Q: The target is a leucine-responsive regulatory protein of the Lrp/AsnC family, from Bacteroidota: MIVDKTDLSILSMLQKDSKAKMKDIAEAIGMTITPVYERIKKLERNGILEKYTIQVNPKHLGYHLVAYCSVTLKEHSQKNLHLFEDGVQALQQVLECNHMSGSFDYLLKVVVKDMEDYQLFISNQLAALDNIGQVQSYFVMKSIKEKIFSCGDVIPEHR

The starting binder is a nanobody: QVQLVETGGGSVQAGDSLTLSCAASERLSDNYIVGWYRQVPGKEREPVAALNIGSGRTNYADSVEGRFTISRDNAKNTMYLRMSSLKPEDTAVYYCAAVRFNRNFRLLVYWGQGTQVTVSS

Co-folded model of the target and the binder:
């Protein structure tokens, strides 16, 4: 599926301001409203525009601690990997879980209110999952850069 | 290095009370969380109760809240689980665990060998 330069411009403007009015988008790219509307609907149907959502700052909700946990399992059969992955799905404090190459198996991103809540999460919920071998915690001291994927950086494929 | 020994398990009738003890081979410093876990044969081990030694905060599984109490005797290096209003569903092997981070924030977990609790209807 090919997106053109106009599609990417529309997506980029919506990424910056999802409340942007169609008339303002159309004016910025030199089009009338109807072809802009049609392009947006096509992008929604083909799944390039996946969903509309909001970004929330967890610190303003009292969630001040971000940690990454590296996890190594004791046994690595396909069945045991799936059991761990299913177990992690139920853990609300875990925002991301990725199966990693390298010296450990999974890297989890965890967001909690404070260090005491983190200790409870680790000891009571994560350690209770079957097949846990090692858990190493890394705490975010300062967040330097958090960039979402930007459609404005994509170079469209021609021909 | 830390050794934990559970005692106090046994067979009781539904509605009875029972207290489990967990003796530690050495004094546990304030950076430990002590917990009780249970496992029914054929099922995964589940958390029951936890005590943060430093803060004194406790946490309980929903299925036991109001019936079970975790506590500690600071002078004796011993942790307790008082179980009241016992149900047949509480039948399991109960494990004591002590959990802390080392200086590099690697998780260290010490488990006891477990004690059987059987509750007859």
């Amino acid at each position: 599926m090919i997106v053109d330069k106009t599609d990417l411009s529309i997506l980029s403007m919506l990424q910056k301001d999802s409340k942007a009015k169609m008339k303002d988008i159309a004016e910025a790219i030199g089009m009338t409203i109807t072809p802009v509307y049609e392009r947006i609907k096509k992008l929604e149907r083909n799944g390039i525009l996946e969903k509309y959502t909001i970004q929330v700052n967890p610190k303003h909700l009292g969630y001040h601690l971000v940690a990454y946990c590296s996890v190594t399992l004791k046994e690595h059969s396909q069945k045991n990997l799936h059991l761990f992955e299913d177990g992690v799905q139920a853990l609300q404090q875990v925002l991301e879980c990725n199966h990693m190459s390298g010296s450990f198996d999974y890297l989890l991103k965890v967001v909690v209110k404070d260090m005491e809540d983190y200790q409870l999460f680790i000891s009571n919920q994560l350690a209770a999952l079957d097949n846990i071998g090692q858990v190493q915690s890394y705490f975010v001291m300062k967040s330097i850069k958090e960039k979402i994927f930007s459609c404005g950086d994509v170079i469209p494929e021609h021909r | 290095q830390v050794q934990l020994v559970e005692t106090g398990g046994g067979s009781v009738q539904a509605g009875d009370s029972l207290t489990l003890s967990c003796a530690a081979s050495e004094r546990l410093s304030d950076n430990y969380i002590v917990g009780w876990y249970r496992q029914v044969p054929g099922k995964e081990r589940e958390p029951v109760a936890a005590l943060n030694i430093g803060s004194g905060r406790t946490n309980y599984a929903d299925s036991v809240e109001g019936r079970f109490t975790i506590s500690r005797d600071n002078a004796k290096n011993t942790m307790y689980l008082r179980m009241s209003s016992l149900k047949p569903e509480d039948t399991a092997v109960y494990y004591c665990a002590a959990v802390r981070f080392n200086r590099n924030f690697r998780l260290l977990v010490y488990w006891g060998q477990g004690t059987q609790v059987t509750v007859s209807s």

Where do they meet?

A: The binder's CDR1, CDR2 and framework cover a helical stretch of the target, from acidic Glu116 and Asp117 past Leu120 to Asn124. CDR3 reaches the same helix and pairs with the target strand around Val135 and Ser137. Numbering is sequential along each chain, not an antibody scheme. All structures and outcomes here come from comparing computed models, not from measurement.

Q: True or false: the binder variant with Val99 to Ile, Phe101 to Met and Phe105 to Asp binds about as well as the start.

A: False; predicted binding is worse, so the start remains the template, the best design so far. Its Phe101 lies against target Met115, Tyr118, Gln119 and Ile122, Phe105 against Met115, Ser137 and Phe139, and Val99 against Ser123. The variant has no reliable pose. Losing two rings and adding charge at a largely nonpolar patch may be responsible.

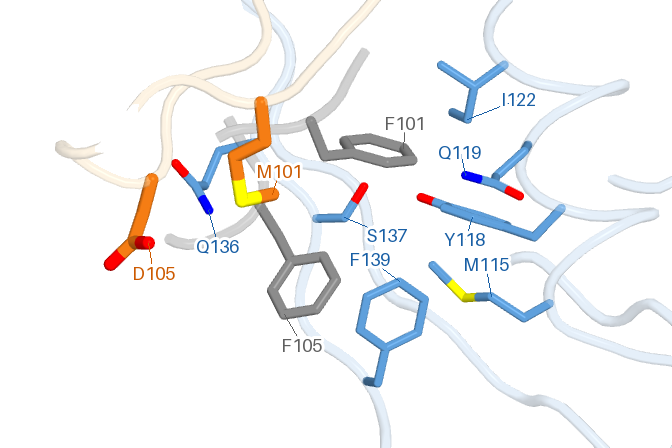
Binder Phe105 to Asp and Phe101 to Met are overlaid on the template's pose, with old side chains gray, new ones orange and target residues, including Met115, Tyr118 and Phe139, blue. Throughout, dashed lines are the polar contacts of just the one model drawn; the description keeps to bonds found in a majority of the models.

Q: Does Phe105 to Leu favour or disfavour binding?

A: It disfavours predicted binding. Leucine is still hydrophobic, yet the binder cannot be placed with confidence, suggesting that the surface at target Met115 and Phe139 prefers a broad ring.

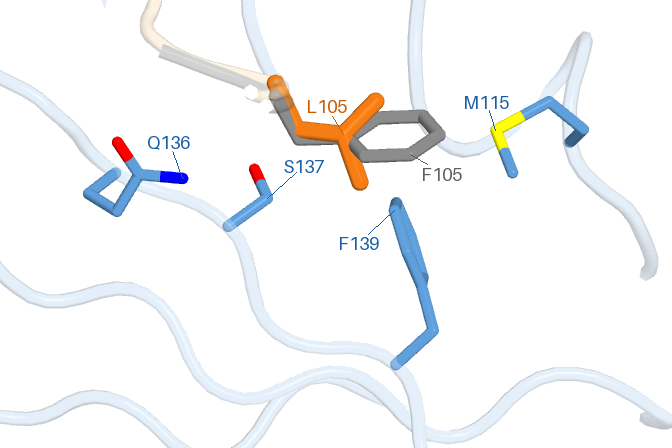
Binder Phe105 to Leu is shown beside target Met115, Gln136, Ser137 and Phe139.

Q: Explain what Arg57 to Gln does.

A: It impairs modelled binding. Arg57 in CDR2 forms salt bridges with target Glu116 and Asp117. The variant's pose is uncertain, but neutral glutamine cannot supply that charge pairing, which probably explains the loss.

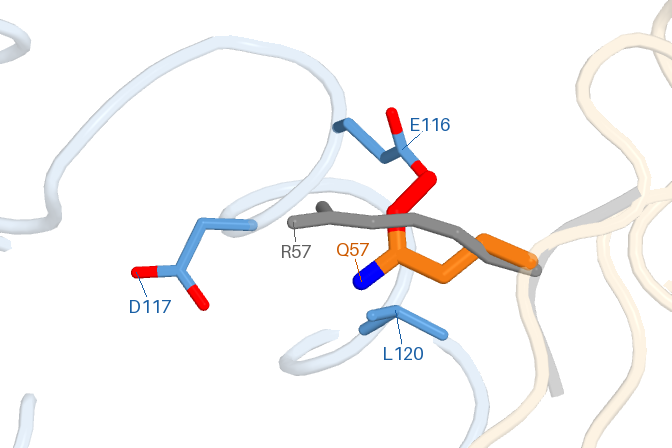
Binder Arg57 to Gln is shown near target Glu116, Asp117 and Leu120.

Q: After Ile33 to Leu, Arg100 to Glu and Leu107 to Lys, does binding go down?

A: Yes, it is predicted to fall, and no clear pose emerges. In the template, Ile33 of CDR1 rests on target Gln119, Leu120 and Ser123, while Arg100 has no stable contact. Binder Leu107 meets target Ile122 and Val135, a greasy spot that may reject lysine, though the replacements are not separated.

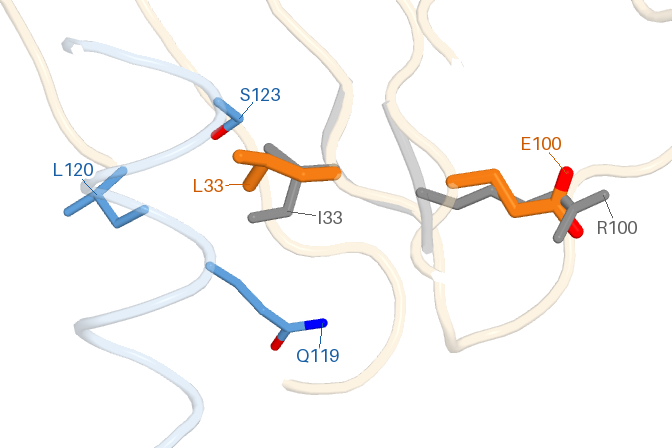
Binder Ile33 to Leu and Arg100 to Glu are overlaid on the template's pose, with target Gln119, Leu120 and Ser123.

Q: How does Arg106 to Tyr alter recognition of the target?

A: Predicted recognition is about unchanged, and the template keeps arginine. This CDR3 position trades a hydrogen bond to target Gln134 for one to Gln136 and packing against both. Meanwhile binder Phe105 loses its Met115 contact and backbone bond to Gln136, so gains and losses may cancel.

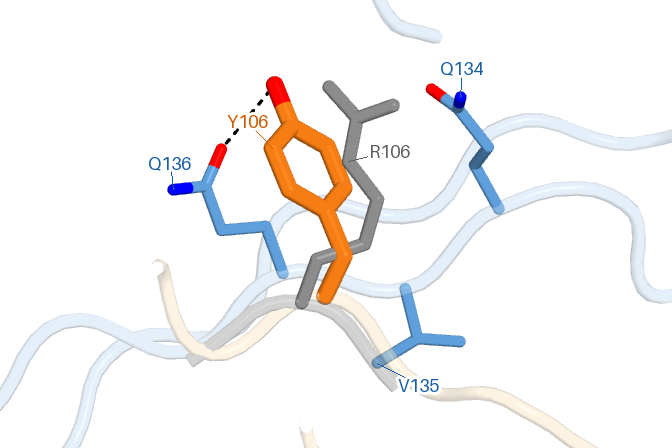
Binder Arg106 to Tyr is shown with target Gln134, Val135 and Gln136.

Q: True or false: the Phe105 to Val variant and the template bind about equally.

A: False; the variant is expected to bind worse, and its placement is unresolved. Short, branched valine probably cannot span target Met115, Ser137 and Phe139 as the ring does.

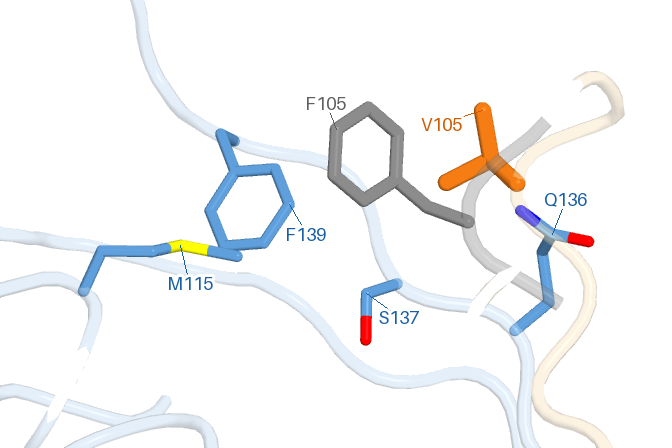
Binder Phe105 to Val is overlaid on the template's pose beside target Met115, Ser137 and Phe139.

Q: Does Asn59 to Leu help or hinder binding?

A: It helps predicted binding, and this variant becomes the template. Asn59 in CDR2 touches target Leu120 and hydrogen-bonds to Asn124, whereas leucine only grazes Asn124. Binder Arg57 gains contact with Leu120, but the contacts do not clearly explain the improvement.

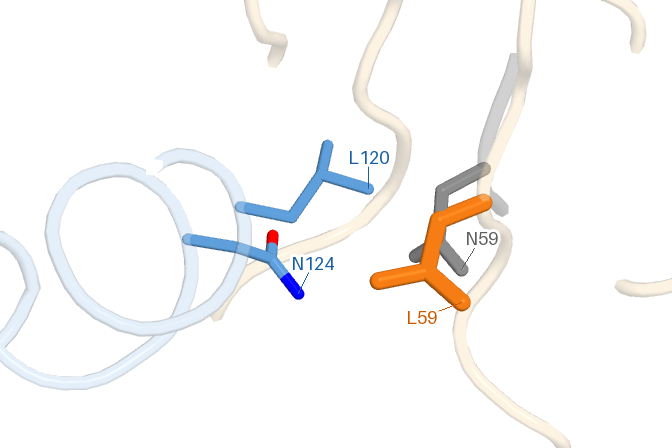
Binder Asn59 to Leu is shown with target Leu120 and Asn124.

Q: What do Arg57 to Ile, Phe101 to Leu and Arg106 to Gln do together?

A: They severely impair computed binding, leaving no dependable pose. The template's Arg57 pairs with target Asp117, Phe101 sits against Tyr118, Gln119 and Ile122, and Arg106 bonds to Gln134. Removing both a salt bridge and an aromatic ring plausibly costs too much.

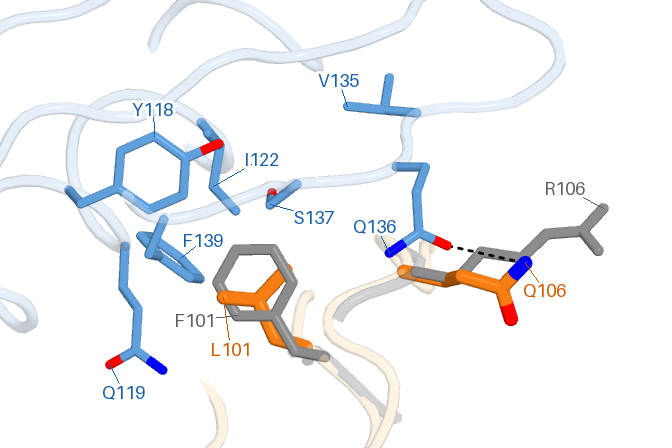
Binder Phe101 to Leu and Arg106 to Gln appear with target Tyr118, Ile122, Val135 and Gln136.

Q: With Asn52 to Phe, Leu59 to Asn and Phe105 to Tyr, does binding drop?

A: No, predicted binding rises greatly, and all three replacements enter the template. In CDR2, Phe52 exchanges a hydrogen bond to target Glu116 for packing against Glu116 and Leu120. The restored Asn59 regains its Leu120 contact and Asn124 bond. Tyr105 keeps the backbone bonds and its contacts with target Ser137 and Phe139, but leaves Met115.

Elsewhere, framework Arg45 gains a salt bridge to target Asp130, Tyr37 gains another hydrogen bond to Ser123, and CDR3's Leu107 reaches Ala127. Binder Ile33 and Arg57 withdraw from Leu120, and Arg57 stops packing against Glu116. Phe52 may cover the hydrophobic Leu120 better, but no single replacement can take the credit.

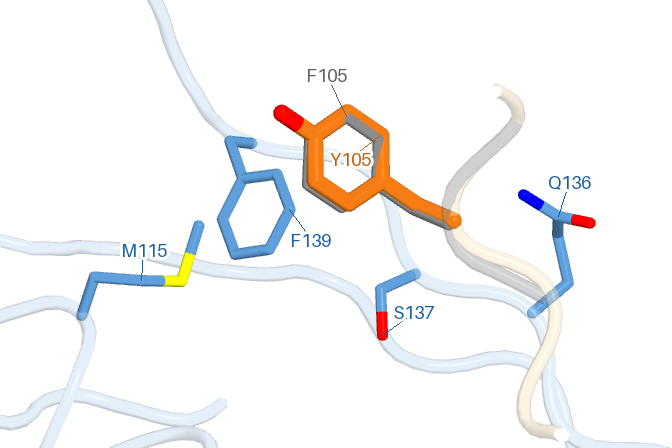
Binder Phe105 to Tyr is shown beside target Met115, Gln136, Ser137 and Phe139.

Q: How do Ile33 to Asp, Ser55 to Asn and Asn59 to Tyr affect recognition?

A: Modelled recognition becomes far worse, with no settled pose. The template's Ile33 contacts target Gln119 and Ser123, while Ser55 and Asn59 hydrogen-bond to Glu116 and Asn124. Aspartate may be costly to bury against an acidic helix, and the larger side chains may disrupt those bonds.

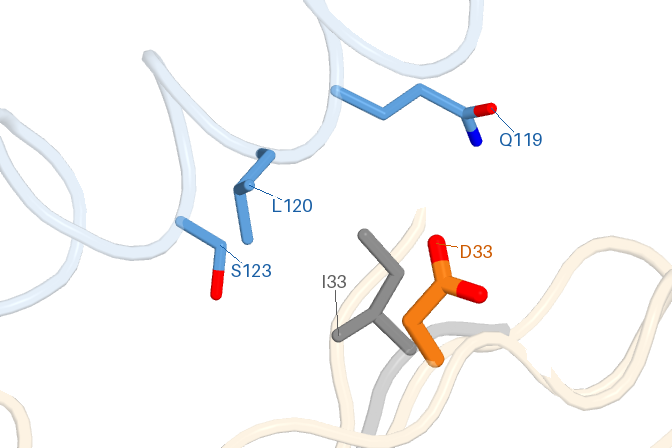
Binder Ile33 to Asp is overlaid on the template's pose near target Gln119, Leu120 and Ser123.

Q: True or false: Val99 to Ala leaves binding about the same.

A: False; it is predicted to weaken. Val99 in CDR3 only brushes target Ser123 and Ala127, and alanine brushes just Ser123. Binder Ile33 shifts from Gln119 and Ser123 to Leu120, and Tyr37 loses its bond to the Ser123 backbone, although Phe52 and Phe101 gain contacts. Valine may serve to position its neighbours.

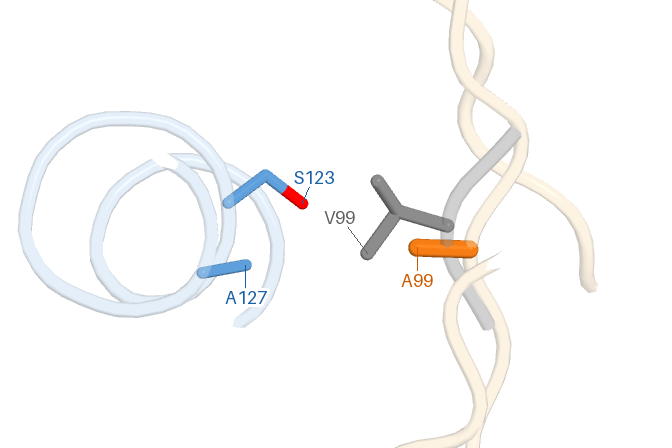
Binder Val99 to Ala is shown with target Ser123 and Ala127.

Q: Do Phe52 to Arg, Ser55 to Asn and Tyr105 to Phe favour or disfavour binding?

A: They strongly disfavour predicted binding, and the pose is uncertain. Arginine might pair with target Glu116, but probably covers Leu120 less well than Phe52, while Asn55 may spoil serine's bond to Glu116. Position 105, against target Ser137 and Phe139, loses only a hydroxyl, whose share is unknown.

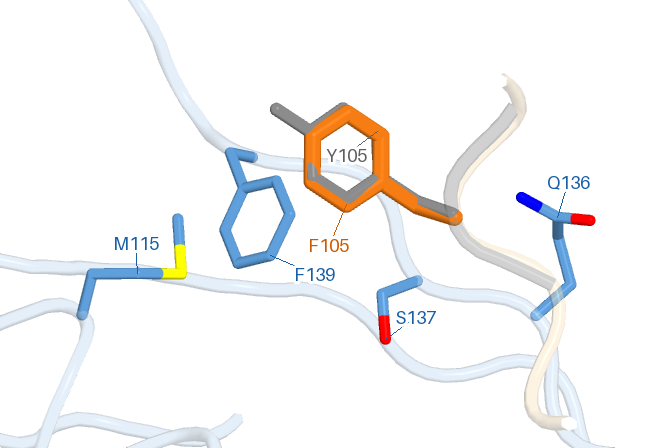
Binder Tyr105 to Phe is shown beside target Met115, Gln136, Ser137 and Phe139.

Q: Explain the effect of Ile33 to Gly, Arg57 to Thr and Val109 to Ile.

A: Computed binding is greatly impaired, with no trustworthy placement. Glycine removes the side chain that meets target Gln119 and Ser123, and threonine cannot form salt bridges with Glu116 and Asp117. Either could matter, as could extra bulk where CDR3's Val109 touches target Ala127.

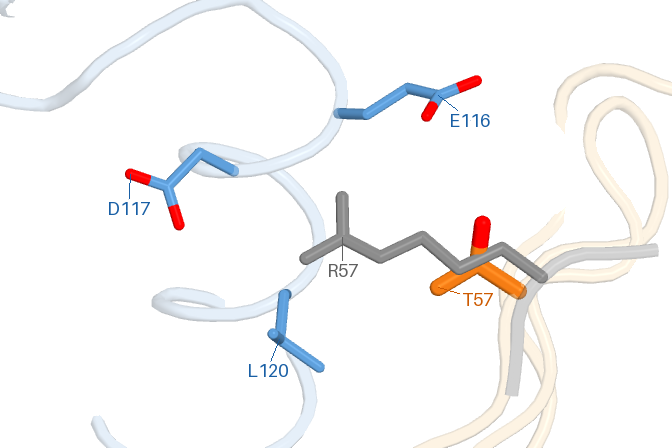
Binder Arg57 to Thr is shown near target Glu116, Asp117 and Leu120.

Q: Does binding fall after Phe52 to Arg, Tyr105 to Phe and Val109 to Tyr?

A: Yes, sharply in the prediction, and the pose is unresolved. Binder Ser55 is intact this time, which adds suspicion to losing Phe52 from target Glu116 and Leu120. However, both Arg52 variants also carry Phe105, and Tyr109 may crowd target Ala127.

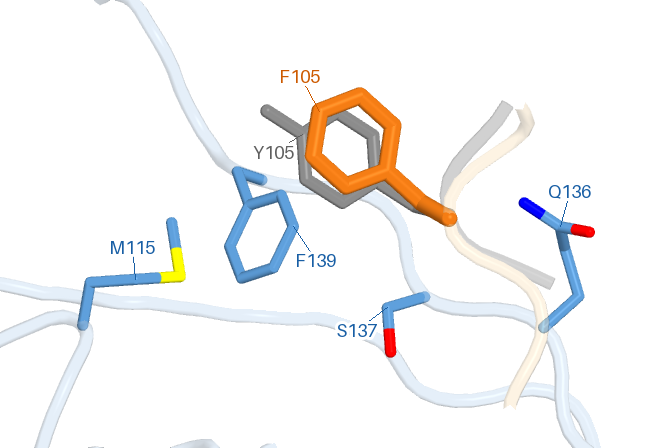
Binder Tyr105 to Phe appears with target Met115, Gln136, Ser137 and Phe139.

Q: How do Ile33 to His, Arg57 to Tyr and Leu107 to Asn change recognition?

A: Predicted recognition is much worse, and the new contacts cannot be read reliably. The variant gives up the charge facing target Glu116 and Asp117. It also puts polar groups where Ile33 meets target Gln119 and Ser123, and where Leu107 meets Ile122, Ala127 and Val135. All three may contribute.

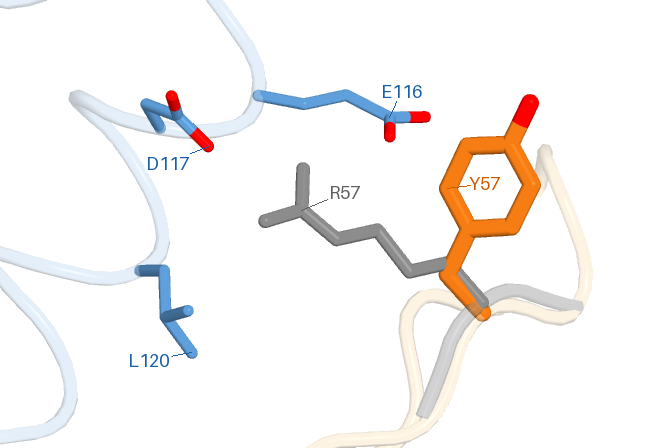
Binder Arg57 to Tyr is overlaid on the template's pose near target Glu116, Asp117 and Leu120.

Q: True or false: the Tyr105 to Leu variant binds about as well as the template.

A: False; it is modelled to bind worse. Leucine keeps the backbone bonds to target Gln136 and Ser137 and still touches Ser137 and Phe139. Binder Phe101 gains target Met115, while Asn59 loses its bond to Asn124. The local contacts explain little, but the result fits a preference for a ring here.

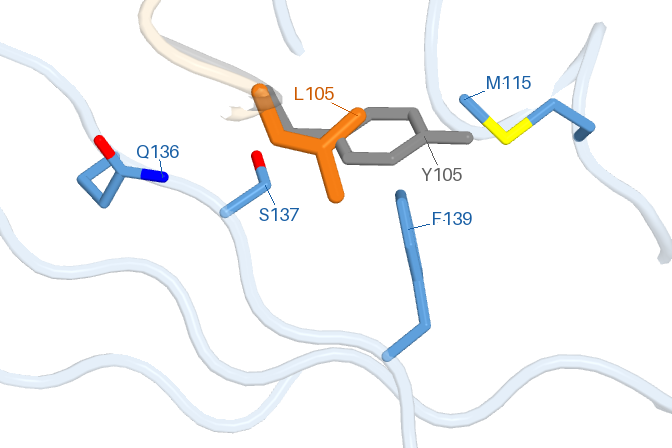
Binder Tyr105 to Leu is shown beside target Met115, Gln136, Ser137 and Phe139.

Q: Do Phe52 to Asn, Ser55 to Asn and Arg103 to Gln help or hinder binding?

A: They greatly hinder predicted binding, and no firm pose results. Arg103 in CDR3 has no consistent target contact, so the likelier causes are losing the ring over target Glu116 and Leu120 and disturbing Ser55's bond to Glu116.

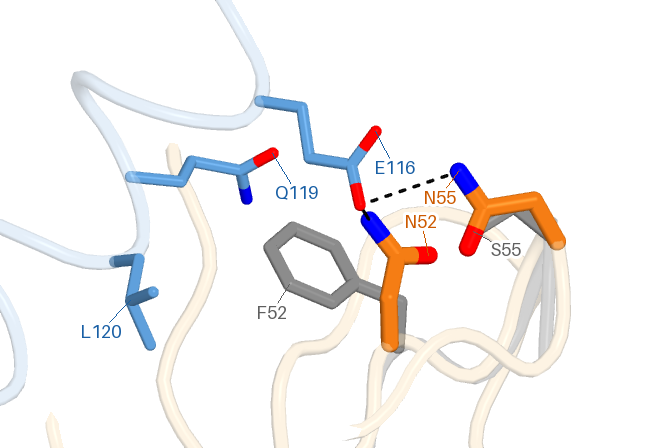
Binder Phe52 to Asn and Ser55 to Asn appear with target Glu116, Gln119 and Leu120.

Q: What do Ile33 to Leu, Phe52 to Tyr and Asn104 to Gln do?

A: They impair expected binding. Tyr52 touches target Glu116 and bonds to its backbone but leaves Leu120. Leu33 trades target Ser123 for Leu120, and Gln104 keeps its backbone bond to Gln136. Binder Asn31 gains a bond to Gln119 and Tyr37 one to Asn124, but Tyr37 loses the Ser123 backbone and Asn59 its Asn124 bond. The rearranged contacts seem to suit the helix less well.

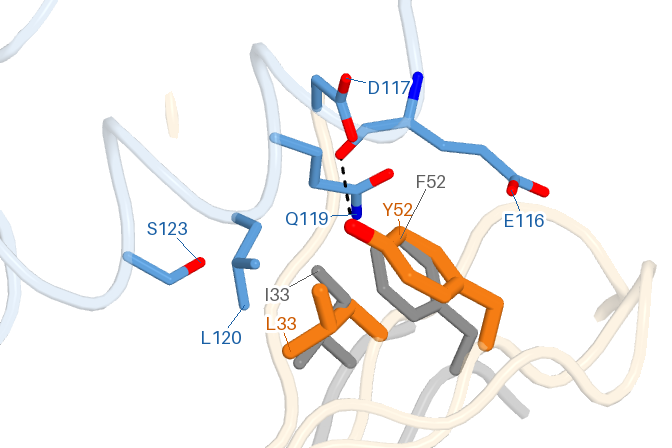
Binder Phe52 to Tyr and Ile33 to Leu appear with target Glu116, Gln119, Leu120 and Ser123.

Q: Which design is best overall?

A: The template carrying Asn52 to Phe and Phe105 to Tyr, with position 59 back at asparagine. It has a confidently modelled interface and is predicted to bind far better than the start: QVQLVETGGGSVQAGDSLTLSCAASERLSDNYIVGWYRQVPGKEREPVAALFIGSGRTNYADSVEGRFTISRDNAKNTMYLRMSSLKPEDTAVYYCAAVRFNRNYRLLVYWGQGTQVTVSS

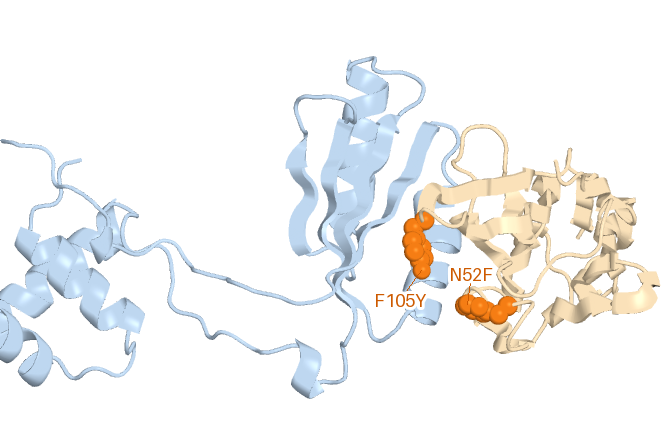
The whole complex shows the target in pale blue and the binder in pale orange, with binder Phe52 and Tyr105 as orange spheres.

Q: What does this target want from a binder?

A: Along the target helix, the predictions favour Phe52 over Leu120, a positive Arg57 facing Glu116 and Asp117, and a small hydrogen-bonding Ser55, supported by branched, nonpolar Ile33 and Val99. Toward the strand, they favour rings at binder positions 101 and 105, a hydrophobic Leu107, and backbone pairing with target Val135 and Ser137. Framework Tyr37 and Arg45 add polar links to target Ser123 and Asp130.

Single replacements support the preferences at binder positions 57, 99 and 105; the others rest on contacts or combined changes. Position 106 tolerates tyrosine, and Leu59 helps the starting design but is untested alongside Phe52 and Tyr105. The predictions argue against neutralising 57, shrinking 99 or removing the ring at 105 and, less certainly, against polar or charged side chains at 33, 52 and 107.